The target was a DNA-binding helix-turn-helix protein from Levilactobacillus.

Target sequence: MIELDLRLIKSRRIELKLTQQDMADYLDMGSKANYSRYESGKYAFDANTIPMLHKVLGIPITKLFTQKVTDSETIASTEEVS

Starting antibody Fv, numbered sequentially along each chain: VH: QVQLVQSGAEVKKPGSSVKVSCKASGYTFTSYPMHWVRQAPGQGLEWIGYIFLSIDRTEYNQKFKDKATITADESTNTAYMELSSLRSEDTAVYYCARSGQGLNYWGQGTLVTVSS VL: DIQMTQSPSTLSASVGDRVTITCSASSSVNDVHWYQQKPGKAPKLLIYTTDILESGVPARFSGSGSGTEFTLTISSLQPDDFATYYCHQTSSTPDTFGQGTKVEVK

A model of the two together, with the target as the first chain:
Amino acid sequence: MIELDLRLIKSRRIELKLTQQDMADYLDMGSKANYSRYESGKYAFDANTIPMLHKVLGIPITKLFTQKVTDSETIASTEEVS
Amino acid sequence: QVQLVQSGAEVKKPGSSVKVSCKASGYTFTSYPMHWVRQAPGQGLEWIGYIFLSIDRTEYNQKFKDKATITADESTNTAYMELSSLRSEDTAVYYCARSGQGLNYWGQGTLVTVSS
Amino acid sequence: DIQMTQSPSTLSASVGDRVTITCSASSSVNDVHWYQQKPGKAPKLLIYTTDILESGVPARFSGSGSGTEFTLTISSLQPDDFATYYCHQTSSTPDTFGQGTKVEVK
Repeated sequence: MIELDLRLIKSRRIELKLTQQDMADYLDMGSKANYSRYESGKYAFDANTIPMLHKVLGIPITKLFTQKVTDSETIASTEEVS
Repeated sequence: QVQLVQSGAEVKKPGSSVKVSCKASGYTFTSYPMHWVRQAPGQGLEWIGYIFLSIDRTEYNQKFKDKATITADESTNTAYMELSSLRSEDTAVYYCARSGQGLNYWGQGTLVTVSS
Repeated sequence: DIQMTQSPSTLSASVGDRVTITCSASSSVNDVHWYQQKPGKAPKLLIYTTDILESGVPARFSGSGSGTEFTLTISSLQPDDFATYYCHQTSSTPDTFGQGTKVEVK
């Protein structure tokens, strides 16, 4: 399952010296209390928010997500095909 | 393919000003912050500030607030840092660096030497 | 300002050694970044956000830590790894760097 990397989003916001209210303003969420629920994971960010997260945080969209590596097999091996 | 190319070394007298440039290529200039960091001879690294045009934001280390002015020209993909009222302790290599996550691309550095 | 203190300031090591550099913050920070610098060159990012390896950096480098204590580890030192290393905090304005750890030939 690929999910937004909330640790990275929080870390980058702080790195840019942005408050949670700044983020709420950029994302049109009204208040820092509302934004805080998304950054903490109580609410999930909507997919339509991702372009603005990229714009505000200066992170490539592909880096905004965690990547779950599910199998230990090397890519180059074993599939030998049936 | 990301490149940051800085202007050449400068020798300046105390009390004067210098403007260092950093021309960026290989990425969308406005989409990532540009930082400035200095390193005095034989010393460590000291953060000066950043400019981030995507959200029209400039941040400064308060130590440099009255010393440095950070600007950018979007039409030429060039960031600038002007240092005023130069003193001998401002002698350092000045780097521009783009942040994506951490400072992942650096210019080659510009040596500014302040001597009478 | 958050002061970042690296330990040791200088470290003598041989190729193949496991090298550990620590970075202590004067108050809690969320993450640190680590850089390598060789004489006459700009710093190079090794690890960002405490434990994530930058693209193109060898897997022998790793990072860990939280709060006020962070480490950079080189699992088996190579000749290319003799350099000065810096940690960097971005949790509080101004950003600050550790004073550096020089890793030199024993």

All structures here were modeled, so read every effect on binding as a prediction rather than a measurement.

The first mutant combined heavy arginine 57 to threonine, in CDR-H2, with light tyrosine 48 to valine, in the framework, and was expected to reduce affinity. Heavy Arg57 had formed a salt bridge with target Asp22, hydrogen-bonded to the target's Lys17 backbone and rested against its Leu18, whereas light Tyr48 had only grazed target Lys63. Neither replacement held a lasting contact. Losing the long arginine was the likelier cause, though the mutations were not tested separately. The starting design remained the incumbent.

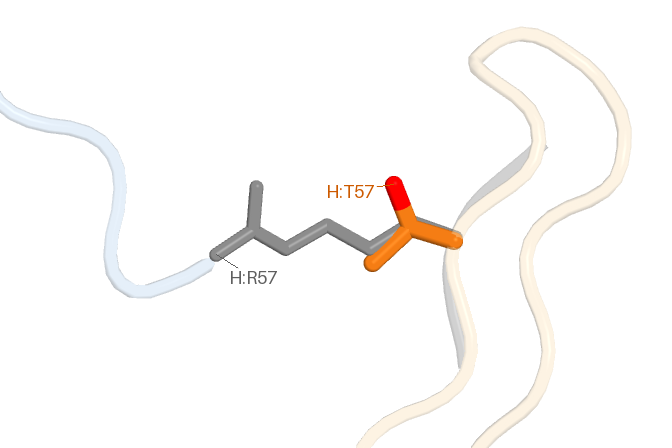
Heavy arginine 57 to threonine, with the old binder overlaid on the new pose, the old side chain gray, the new one orange and no target residue (otherwise blue) near enough to draw. In every panel, a dashed line is a polar contact in that particular model; the discussion ignores those that don't recur across predictions.

Heavy serine 31 to leucine (CDR-H1) with heavy tyrosine 50 to serine (CDR-H2) was predicted to be neutral and was not kept. Heavy Leu31 only brushed target His54, Lys55 and Gly58. Heavy Ser50 gave up the tyrosine's packing and hydrogen bond with target Leu16, suggesting that these were dispensable.

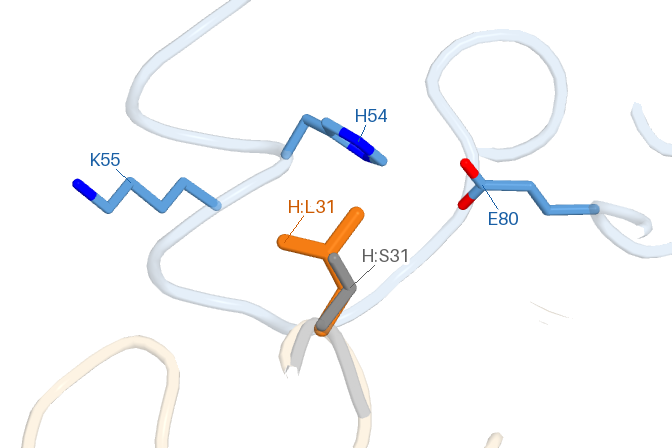
Heavy serine 31 to leucine, with target His54, Lys55 and Glu80.

Pairing heavy proline 33 to lysine (CDR-H1) with heavy arginine 57 to histidine was expected to hurt severely. Heavy Pro33 had lain against target Leu16, a nonpolar neighbor that may suit a charge poorly. However, the mutant could not be placed reliably on the target, so its contacts offered no explanation.

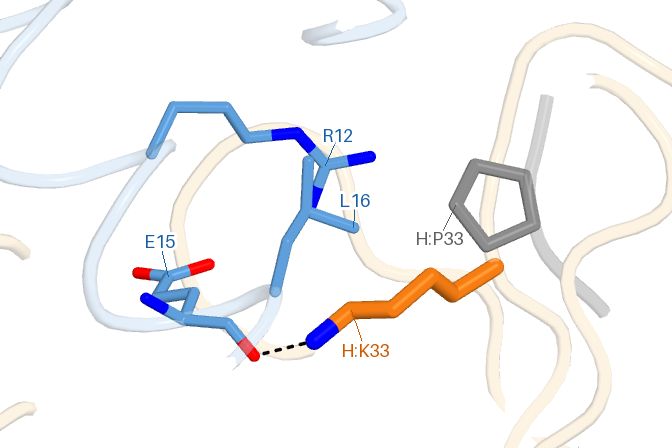
Heavy proline 33 to lysine, with target Arg12, Glu15 and Leu16.

In CDR-L3, light threonine 90 to arginine was predicted to be strongly deleterious. The threonine had sat against target Glu15 and bonded through its backbone to target Lys17. Arginine paired with Glu15 but brought a positive charge close to Lys17. The antibody shifted, and heavy Tyr32 lost target Gly58 and Pro60, so bulk and repulsion probably outweighed the new salt bridge.

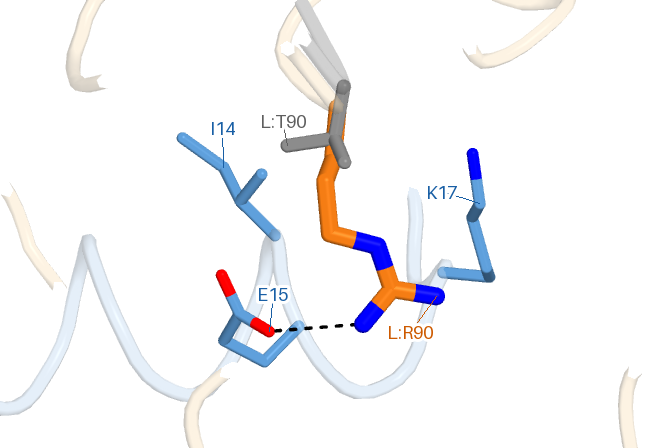
Light threonine 90 to arginine, with the old binder overlaid on the new pose beside target Ile14, Glu15 and Lys17.

Next door, light serine 91 to proline was expected to reduce affinity. Proline packed against target Ile14, which serine had scarcely reached, but light His33 lost its hydrogen bond to target Glu15. The rigid ring may have disturbed the polar contacts nearby.

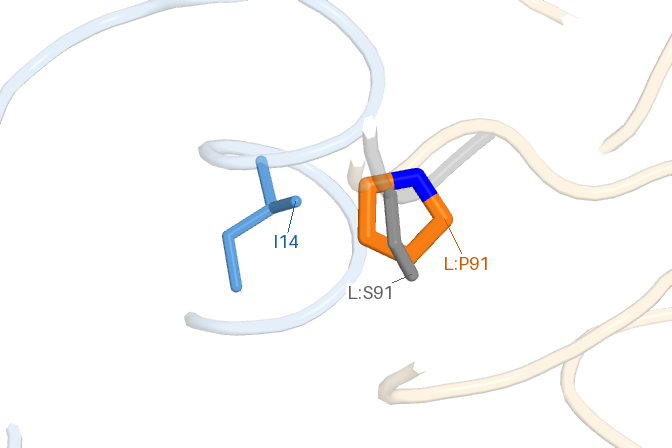
Light serine 91 to proline, with target Ile14.

Heavy serine 99 to glutamine, in CDR-H3, was predicted to make little difference, and the incumbent stayed. Hydrogen bonds to target Arg12 gave way to bonding with target Glu15, while light Thr49 and Asp51 let go of target Arg7. Gains and losses apparently balanced.

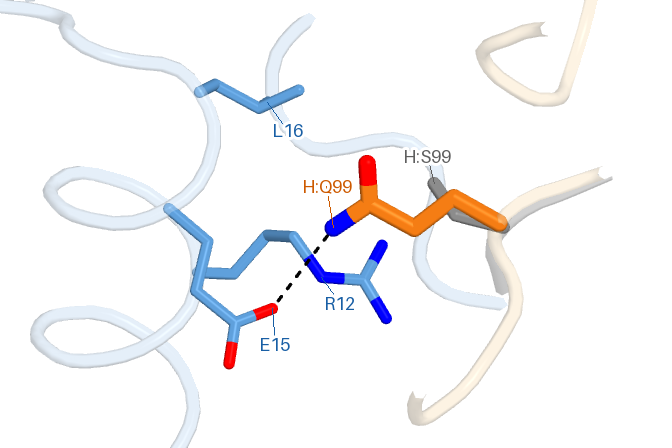
Heavy serine 99 to glutamine, with target Arg12, Glu15 and Leu16.

For heavy glutamate 59 to glutamine, in CDR-H2, the prediction was neutral, and the mutation was dropped. Glutamate had leaned on target Lys17 without forming a salt bridge, which may be why removing the charge and loosening the contact mattered little.

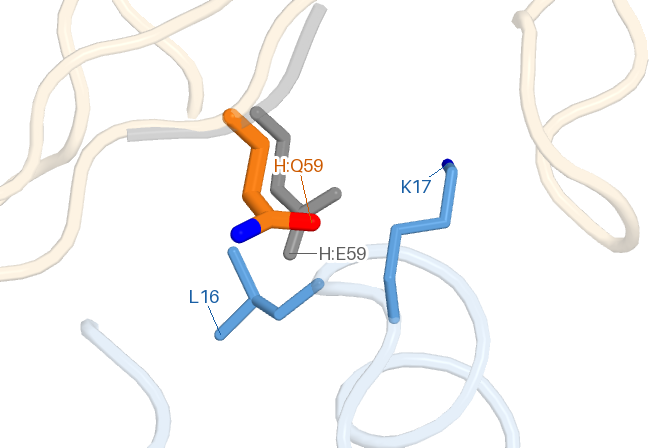
Heavy glutamate 59 to glutamine, with target Leu16 and Lys17.

Light threonine 90 to lysine was expected to hurt. Lysine reached target Ile14 and paired with target Glu15, but the backbone bond to target Lys17 disappeared. As with arginine, the antibody shifted and heavy Tyr32 lost its packing, suggesting that long, positive side chains fit poorly here.

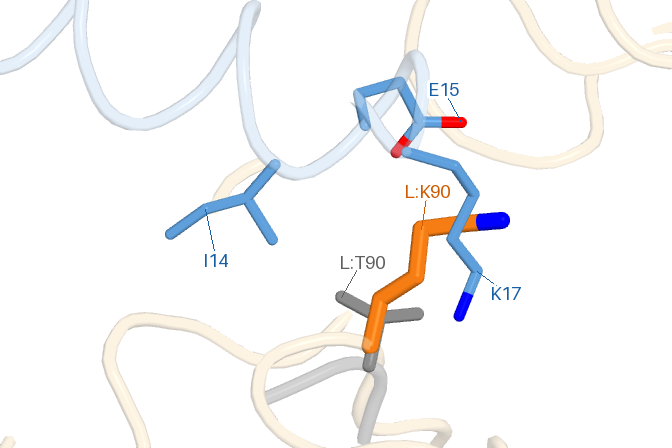
Light threonine 90 to lysine, with the old binder overlaid on the new pose beside target Ile14, Glu15 and Lys17.

Together, heavy tyrosine 50 to asparagine and light aspartate 51 to tryptophan (CDR-L2) were predicted to be neutral, and neither was retained. Heavy Asn50 no longer held target Leu16, and light Trp51 merely skimmed target Arg7, where aspartate had made a salt bridge. A new bond from heavy Arg57 to the target's Leu16 backbone may have partly compensated.

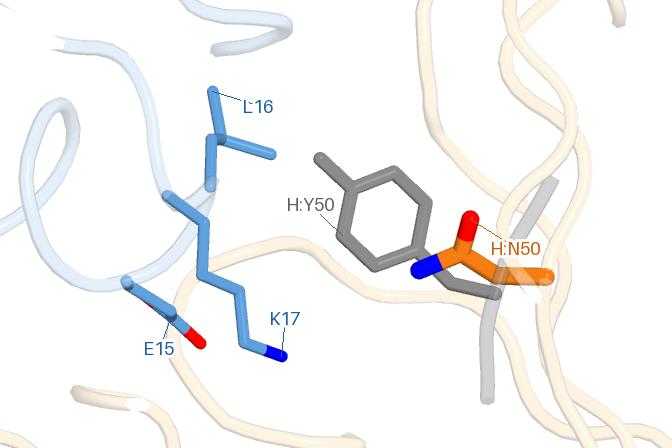
Heavy tyrosine 50 to asparagine, with target Glu15, Leu16 and Lys17.

Heavy glutamine 101 to leucine, in CDR-H3, was expected to enhance affinity, and this mutant became the incumbent. Glutamine had touched target Leu8, whereas leucine settled against target Arg12, Ile59 and Lys63. A nonpolar side chain plausibly suited the isoleucine and the hydrocarbon stems of the basic residues. Light Glu54 also gained a salt bridge with target Lys63.

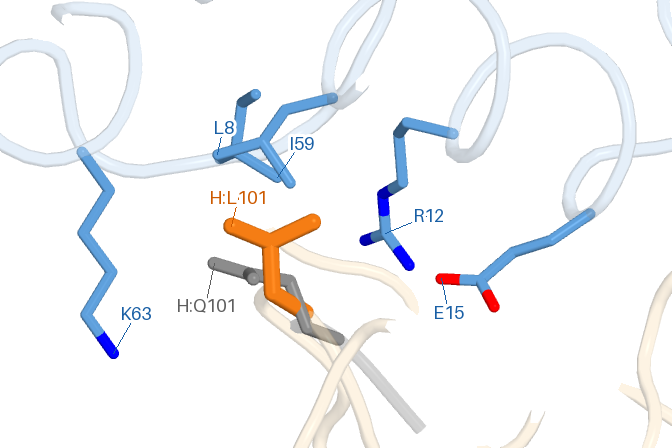
Heavy glutamine 101 to leucine, with target Leu8, Arg12, Glu15, Ile59 and Lys63.

On that background, heavy proline 33 to valine with light aspartate 31 to glutamate (CDR-L1) was predicted to be beneficial, and both were carried forward. Heavy Val33 stayed against target Leu16 but lacked the proline's contact with target Arg12. Light Glu31 kept the salt bridge to target Arg7 but not the hydrogen bond to target Ser11. Although heavy Tyr32 gained target His54, the contacts did not clearly explain the result, and neither mutation could be credited alone.

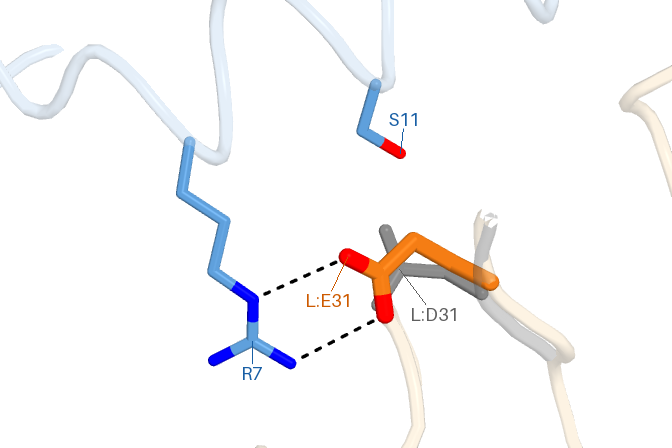
Light aspartate 31 to glutamate, with target Arg7 and Ser11.

Heavy glycine 100 to aspartate, in CDR-H3, was expected to help and joined the incumbent. Aspartate preserved the backbone hydrogen bond to target Arg12, took over target Ile59 from heavy Leu101, and nestled against target Pro60 and Lys63. It also formed a salt bridge with that lysine, so both filled space and complementary charge probably contributed.

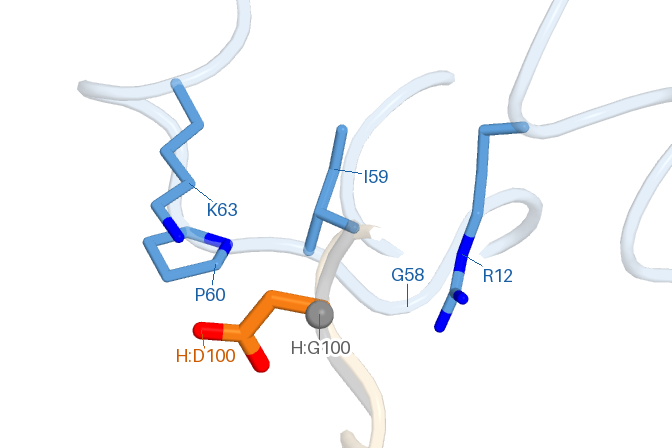
Heavy glycine 100 to aspartate, with target Arg12, Gly58, Ile59, Pro60 and Lys63.

Combining heavy arginine 57 to lysine with heavy aspartate 100 to glutamate left predicted affinity about level, so the incumbent stood. Heavy Lys57 still lay against target Leu18 but lost the bonds to target Lys17 and Asp22, hinting that these were not essential. Heavy Glu100 maintained the salt bridge with target Lys63.

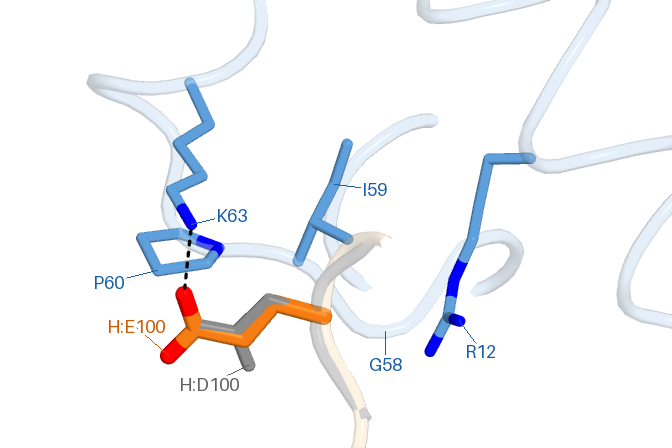
Heavy aspartate 100 to glutamate in the double mutant, with target Arg12, Gly58, Ile59, Pro60 and Lys63.

Alone, heavy aspartate 100 to glutamate was predicted to be neutral and was not adopted. Glutamate no longer packed against target Lys63 but still paired with its charge and contacted target Arg12, Ile59 and Pro60. Either acid seemed to serve.

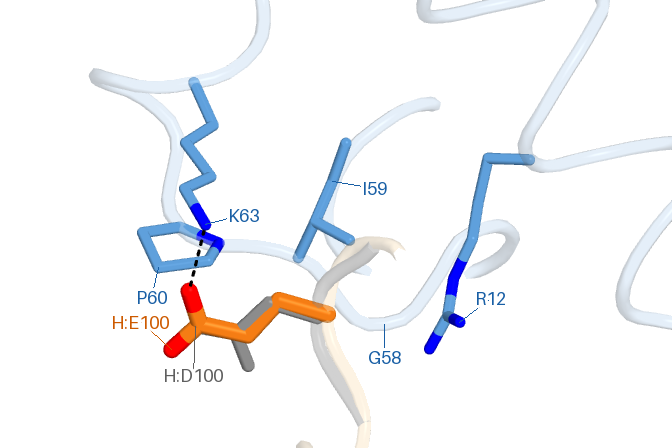
Heavy aspartate 100 to glutamate alone, with target Arg12, Gly58, Ile59, Pro60 and Lys63.

Heavy phenylalanine 52 to tyrosine (CDR-H2) with light threonine 90 to asparagine was predicted to be deleterious. Heavy Tyr52 bonded to the backbone of target Lys55 and Gly58 but surrendered packing against target Leu16, Leu57 and Gly58. Light Asn90 lost the hydrogen bond to target Glu15, and the salt bridges of heavy Asp100 and light Glu31 broke. The added hydroxyl may have drawn the ring off its nonpolar patch, though either mutation could have been responsible.

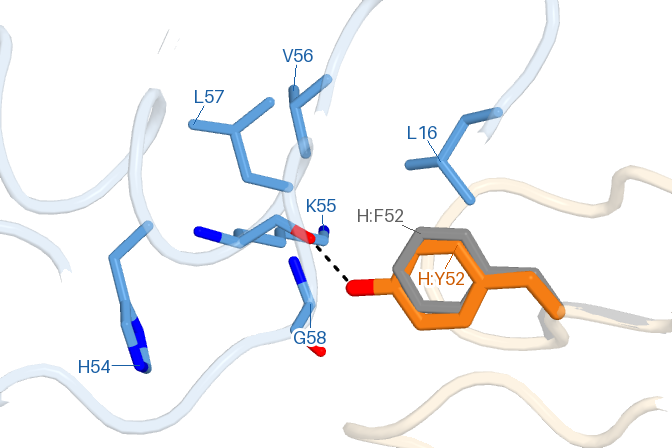
Heavy phenylalanine 52 to tyrosine, with target Leu16 and His54 through Gly58.

The best design carried heavy Val33, Asp100 and Leu101 with light Glu31, and was expected to bind far better than the starting antibody.

Final sequence: VH: QVQLVQSGAEVKKPGSSVKVSCKASGYTFTSYVMHWVRQAPGQGLEWIGYIFLSIDRTEYNQKFKDKATITADESTNTAYMELSSLRSEDTAVYYCARSDLGLNYWGQGTLVTVSS VL: DIQMTQSPSTLSASVGDRVTITCSASSSVNEVHWYQQKPGKAPKLLIYTTDILESGVPARFSGSGSGTEFTLTISSLQPDDFATYYCHQTSSTPDTFGQGTKVEVK

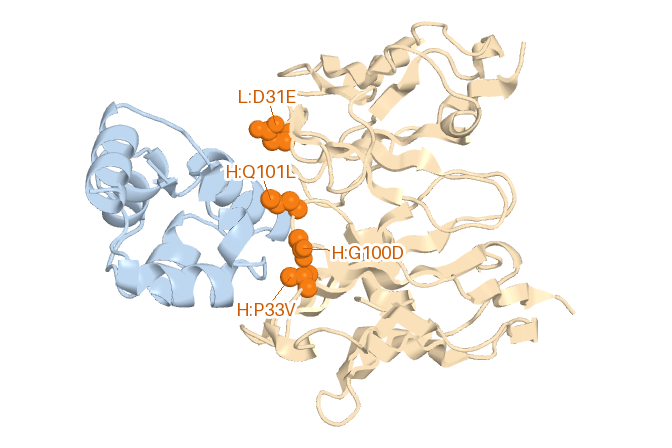
The final complex, with the target pale blue, the antibody pale orange and the mutated side chains as orange spheres.

Overall, the predictions favored nonpolar packing flanked by acids facing the target's basic residues. In CDR-H3, that meant leucine at heavy 101, near target Leu8 and Arg12, and aspartate or glutamate at heavy 100 for target Lys63. Heavy Val33 against target Leu16 and light Glu31 against target Arg7 were favored as a pair. The models also supported keeping heavy Phe52 on target Leu16, Val56 and Leu57, a long basic residue at heavy 57 beside target Leu18, and the compact light Thr90 by target Glu15 and Lys17. Heavy 50, 59 and 99 tolerated the replacements tried. The predictions argued against proline at light 91, and against lysine or especially arginine at light 90, where a new salt bridge came with a displaced interface.